# Side-chain changes in a minibinder against an SCP2 domain-containing protein

The target was an SCP2 domain-containing protein from an Anaerolineales bacterium.

Target sequence: MAIKFPSDEWIKALSAELNASETYAQSSAAWVGDFLFVIQPDAVYQDTAYLYIDVKEGKSPDAMQTGSLDEKKAMYTVSAPYSIWRKVIEGKLDPLQSMFTGKLKVRGNMAQIQRNPKATTEFVLCATKIPTEFVG

Starting binder sequence: QSPPLLAFREFERKNMPEMRRYVRNYVRELFEERGGEGVDEEDREERERRMLRIFRRMAYDYFVEYVLQ

Backbone model:
Amino acid sequence: MAIKFPSDEWIKALSAELNASETYAQSSAAWVGDFLFVIQPDAVYQDTAYLYIDVKEGKSPDAMQTGSLDEKKAMYTVSAPYSIWRKVIEGKLDPLQSMFTGKLKVRGNMAQIQRNPKATTEFVLCATKIPTEFVG
Amino acid sequence: QSPPLLAFREFERKNMPEMRRYVRNYVRELFEERGGEGVDEEDREERERRMLRIFRRMAYDYFVEYVLQ
């Protein structure tokens, strides 16, 4: 029913949502590049979690939870505390605004991300569709 | 200036101090990852200008999509 965030099951559910979304596929048709999402500890979540997802030409061919920054190298790394990730996934915090205000810290080709704002929005829209169980 | 751009300038002016502060810190961290004692100040300033331009464009896209509605 609800899927714990963060977890291996959760990032695989995101991959499935992306693969089922025509609007994501259209907005990201030319995109090639994988992501490592880093969920950092804060007052309500005391661990660090790493979620890997590959996205290519409108589809997501791979997704998994990893154990460290070094286990899986990705073209982009996106880092934030747990509570920020929760707000983004709940649709309470805009992903573009989060990037330009530093709430989501991106490493990688930022200009490429900037040139694809609809792909960013559609990606996060898919995440908001996952029935998610949060800590706290 | 066009009305959307004029309205964006007001939005940008209010958010610019925080955005500039974040860009300076972001670029500093990138150069520190390069092991960067003695980092060329001209290179740092150029990277800051490039990154600020990127963030301004993101802010404009957000403004048009969500604030002007």

All structures and effects on binding described here were computed, and none was measured in a laboratory.

## E65->M

With E65->M, the binder's predicted engagement with the target was enhanced. The starting design could not be placed reliably on the target, whereas M65, in the binder's second helix, now rested against target P117 and T121. A flexible, nonpolar side chain probably suited the proline ring and threonine methyl group better than a charged one. This design became the parent.

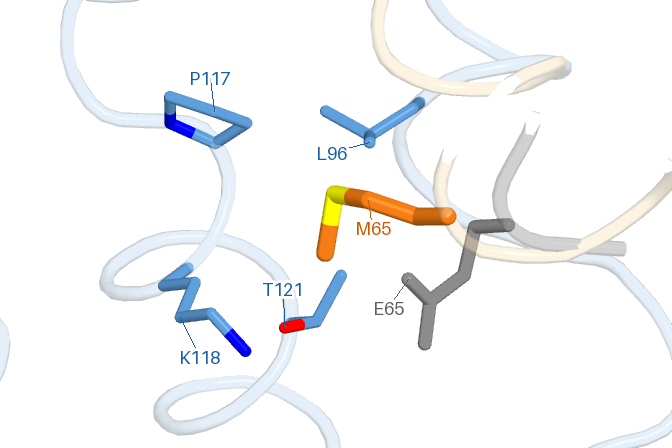
E65->M near target L96, P117, K118 and T121, with the old side chain gray, the new one orange and target residues blue. Dashes in these pictures mark polar contacts in a single prediction; some don't hold up in repeat predictions, and the text doesn't count them.

## E18->A

The E18->A variant was predicted to bind about as well as the parent. In the first helix, E18 had only grazed target T101 and K103, and alanine made no lasting contact. So marginal an interaction apparently contributed little, and the parent was retained.

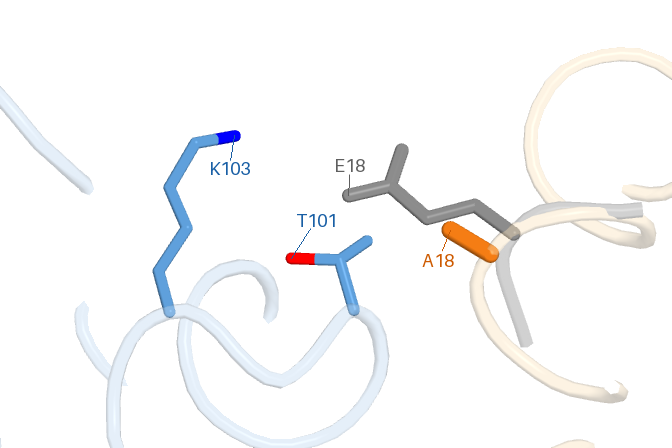
E18->A beside target T101 and K103.

## E18->M/M58->F

Given E18->M/M58->F, the binder was expected to bind far worse. Its placement became uncertain, and both changes were dropped. While E18 was peripheral, M58 of the second helix had nestled among target M99, F100, M110 and Q114. A rigid ring might fit that space poorly, although the two changes were not separated.

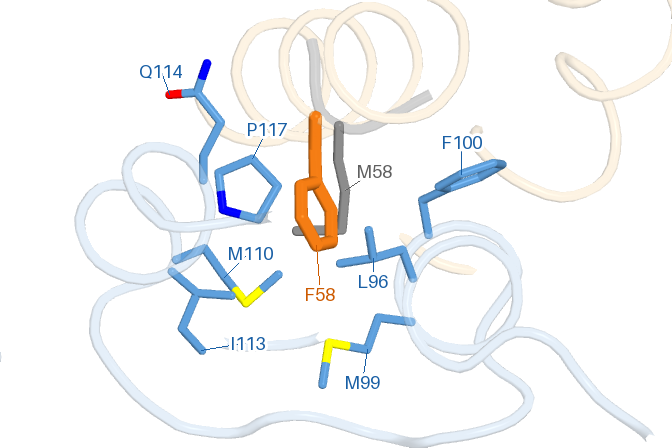
M58->F with target L96, M99, F100, M110, I113, Q114 and P117.

## E18->Y/I54->L

According to the prediction, E18->Y/I54->L made the binder worse at holding the target. I54, in the second helix, had lain against target M110, A111 and Q114, but the variant had no dependable binding position. Either leucine's different branching or the bulky tyrosine at the edge could have been responsible. Neither was kept.

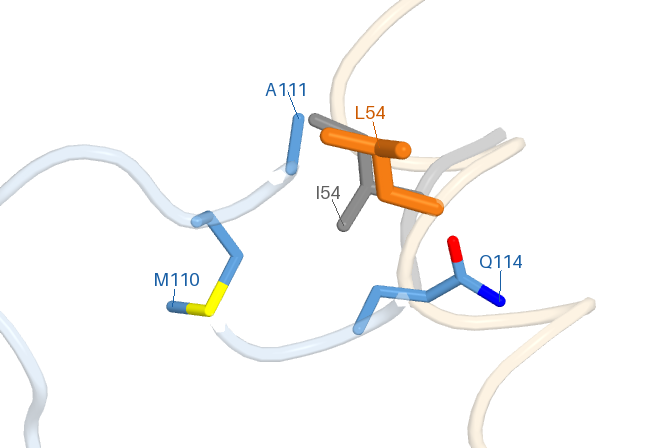
I54->L with target M110, A111 and Q114.

## E45->R/Y66->H

The modelled interface after E45->R/Y66->H was more stable. Y66, near the end of the second helix, had only brushed target D94, L96 and T121, while the smaller histidine formed a hydrogen bond with D94. Position 45, earlier in that helix, had no persistent contact as either residue. The new bond offered a plausible explanation, but an indirect effect of the charge reversal could not be excluded. Both changes passed into the new parent.

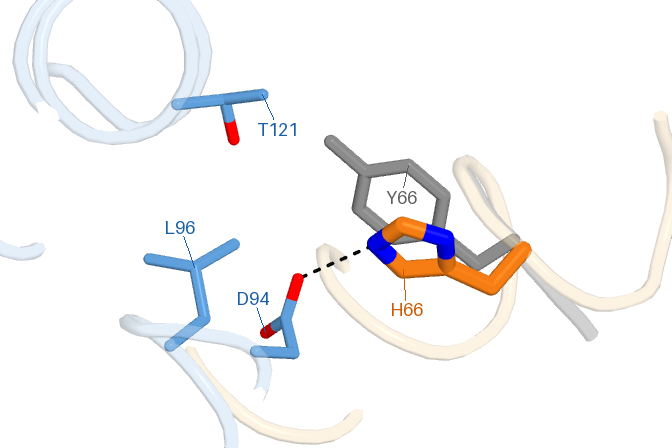
Y66->H near target D94, L96 and T121.

## F11->V

Predicted binding with F11->V worsened sharply. F11, in the first helix, had leaned on target F100, and with valine the binder no longer docked convincingly. The shorter side chain probably could not reach that ring, and it may also have supported the binder's own fold less well. F11 was retained.

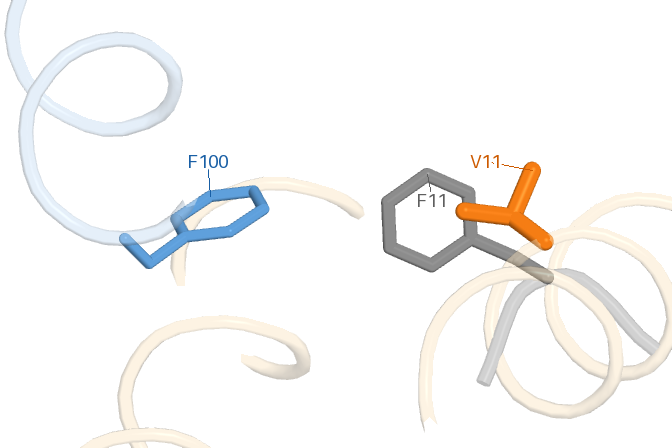
F11->V, laid onto the parent's pose, near target F100.

## Y62->F

When the binder took on Y62->F, its predicted engagement was severely impaired. Y62, in the second helix, had contacted target D94, L96, Q97 and F100 and hydrogen-bonded to Q97. Phenylalanine preserved the ring but lacked the hydroxyl, and the binder's position became unreliable. This particular parent may have depended on that bond to settle in place, and the tyrosine stayed.

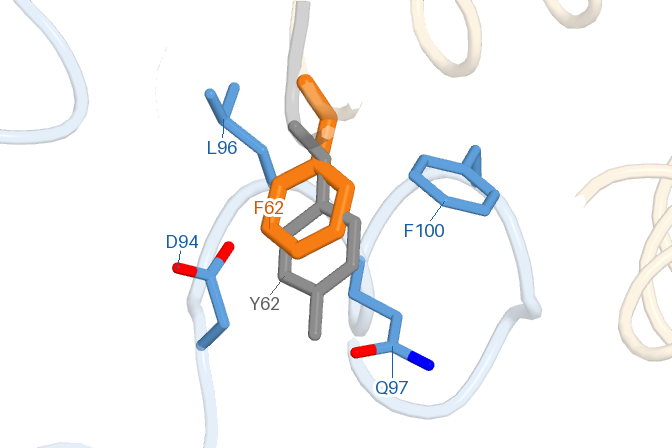
Y62->F among target D94, L96, Q97 and F100.

## E18->A on the parent carrying R45 and H66

The E18->A variant was again essentially no different from the parent in computed binding. This time neither glutamate nor alanine maintained contact with the target, so there was apparently little to lose. The change was not adopted.

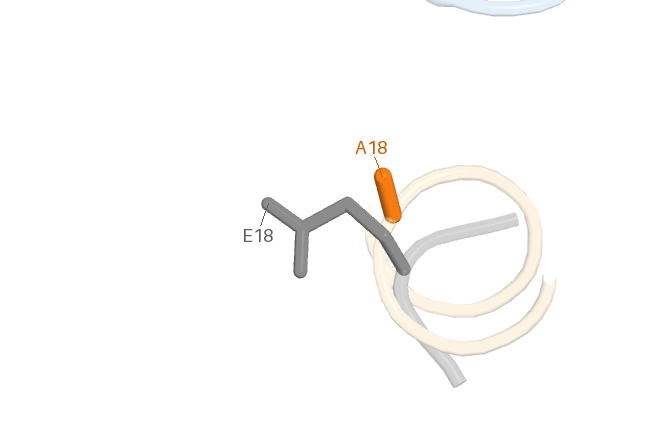
E18->A, with no target residue close enough to be drawn.

## E33->A

Given E33->A, the binder was predicted to bind much more weakly. E33, in the first helix, had formed a salt bridge with R107 on a target strand. Alanine made no stable contact, and binder L30 also lost its hold on R107. The acid thus seemed both to pair with the arginine and to hold it against the leucine. The change was discarded.

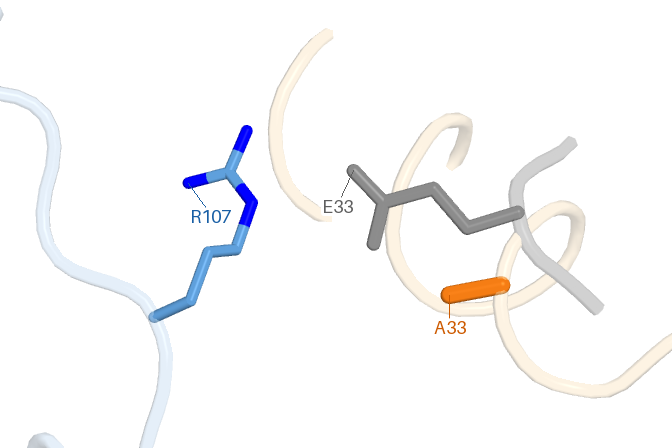
E33->A opposite target R107.

## M19->Y/M65->S

In the prediction, M19->Y/M65->S left the binder far worse at holding the target. M19 of the first helix had touched target F100, and M65 had covered P117 and K118 in this parent. The variant could not be positioned with confidence. Tyrosine may have crowded F100, or the small, polar serine may have surrendered useful nonpolar contact. Their effects could not be distinguished, and both methionines remained.

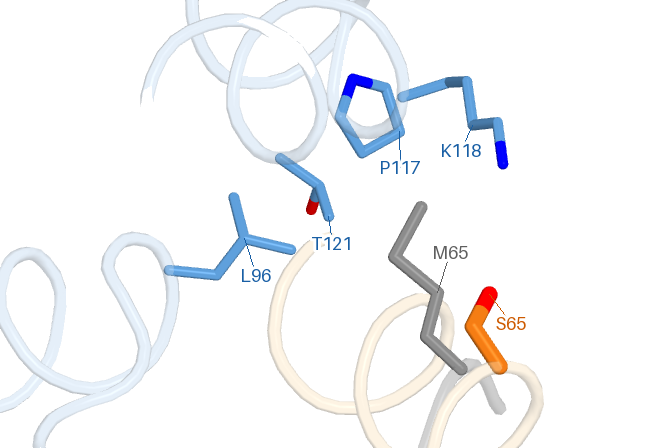
M65->S, laid onto the parent's pose, near target L96, P117, K118 and T121.

## Y26->Q/E29->Q

The computed interface after Y26->Q/E29->Q was much less stable. In the first helix, Y26 had hydrogen-bonded to the backbone of target V106 and rested on M110, while E29 formed salt bridges with K105 and R107. The glutamines removed an aromatic ring and a negative charge together, and no reliable arrangement emerged. Either loss could have loosened the grip on this strand, and the pair was set aside.

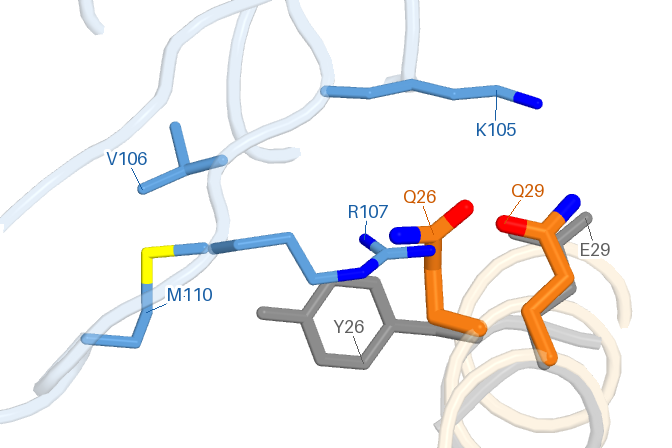
Y26->Q/E29->Q, laid onto the parent's pose, with target K105, V106, R107 and M110.

## I54->L

Modelled binding with I54->L alone worsened. Leucine still met target M110 and A111 but lost Q114, and binder M58 lost contact with M110. New contacts from binder N15 to target F100 and from binder E18 to target T101 apparently did not compensate. Because leucine and isoleucine are isomers, the difference pointed to shape rather than size. I54 was kept.

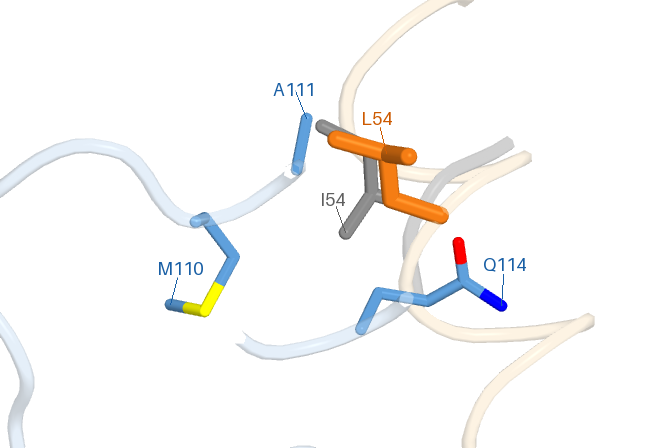
I54->L beside target M110, A111 and Q114.

## E33->Y

With E33->Y, the binder's expected engagement was greatly impaired. Tyrosine could not reproduce the salt bridge to target R107, and the binding position became uncertain. Since both a small and a large neutral residue had fared badly here, the negative charge was probably what mattered. E33 remained.

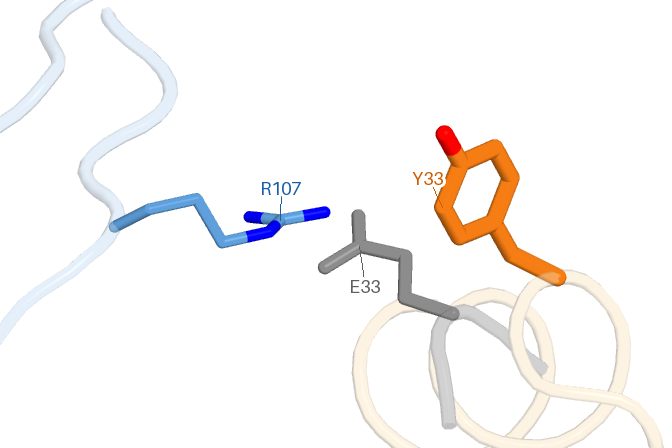
E33->Y, laid onto the parent's pose, opposite target R107.

## I54->V/H66->N

The I54->V/H66->N variant roughly matched the parent in predicted binding. Valine, which branches close to the backbone as isoleucine does, preserved the contacts with target M110, A111 and Q114. Asparagine lost the hydrogen bond to target D94 and only skimmed that residue. This suggested that the bond was dispensable, although opposing effects might have cancelled. The parent was unchanged.

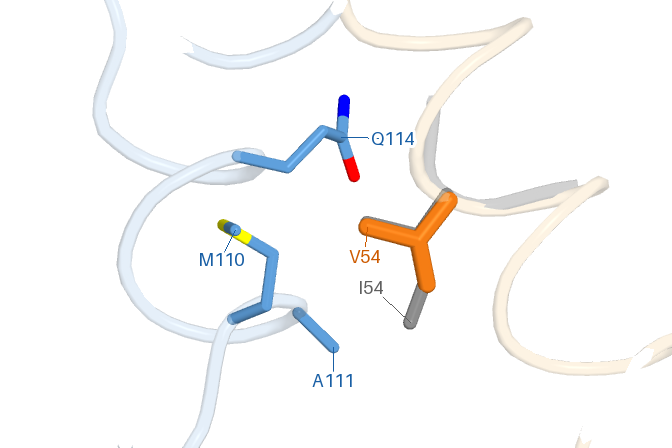
I54->V beside target M110, A111 and Q114.

## Y22->N

Given Y22->N, the binder was predicted to bind far better. Y22, in the first helix, had lain against target T101 and G102. Asparagine kept the T101 contact and hydrogen-bonded to the backbone of target M99 and F100. Binder E18 also gained contact with T101 and a salt bridge to target K103. The short amide probably suited the exposed backbone at the end of this target helix and allowed a closer approach. This design became the parent.

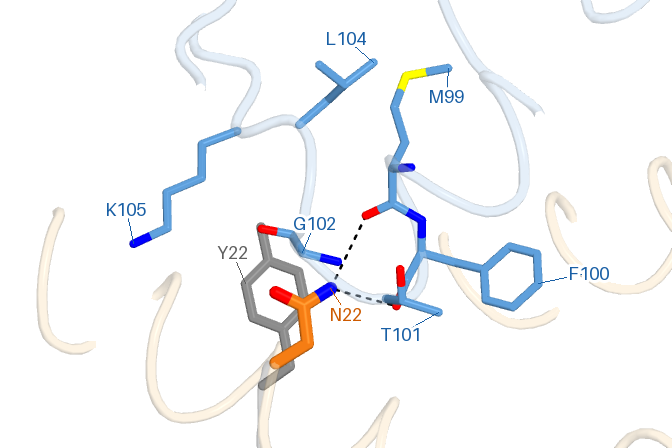
Y22->N with target M99, F100, T101, G102, L104 and K105.

## Y62->F on the parent carrying N22

According to the prediction, Y62->F now made the binder neither appreciably better nor worse at holding the target. Phenylalanine lost the hydrogen bond to target Q97 but still contacted D94, L96, Q97 and F100. The anchoring added by N22, the only difference from the earlier test, had probably made the hydroxyl expendable. The change was not carried forward.

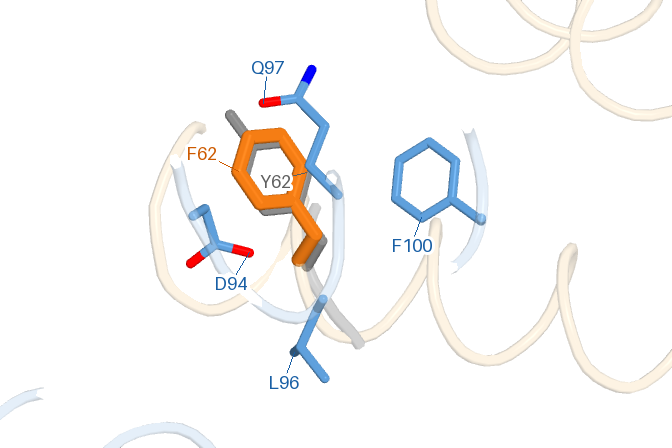
Y62->F among target D94, L96, Q97 and F100.

## The resulting design and the target's preferences

The best design combined Y22->N/E45->R/E65->M/Y66->H. It was predicted to bind far better than the starting design, with a confidently modelled interface.

Final binder sequence: QSPPLLAFREFERKNMPEMRRNVRNYVRELFEERGGEGVDEEDRRERERRMLRIFRRMAYDYFVMHVLQ

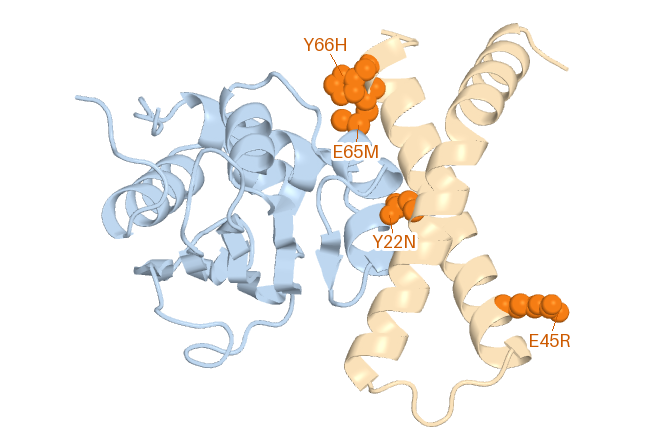
The final complex, with the target pale blue, the binder pale orange and side chains that differ from the start as orange spheres.

The predictions favored nonpolar coverage of target F100 and M110, supplied by binder M19, M51, I54, F55, M58, A59 and Y62. Position 54 suited isoleucine, and apparently valine, better than leucine. Position 62 accepted either aromatic residue tested once N22 was present, but had needed tyrosine before. Methionine was preferred to glutamate at 65, facing target P117, while binder R57 and D61 met nearby Q114.

On the polar side, the predictions favored asparagine at binder position 22, bonding to the target backbone, and an acid at 33, paired with target R107. Binder Y26 and E29 also engaged that strand, though they were tested only together. The evidence for H66 was weaker, and E18 was replaceable before N22 arrived but was not retested once it paired with target K103.

The single changes to avoid were neutral residues at 33, leucine at 54 and valine at 11, even though F11 was not among the final contacts. Phenylalanine at 58, tyrosine at 19 and serine at 65 remained suspect, each having appeared only in a pair that weakened predicted binding.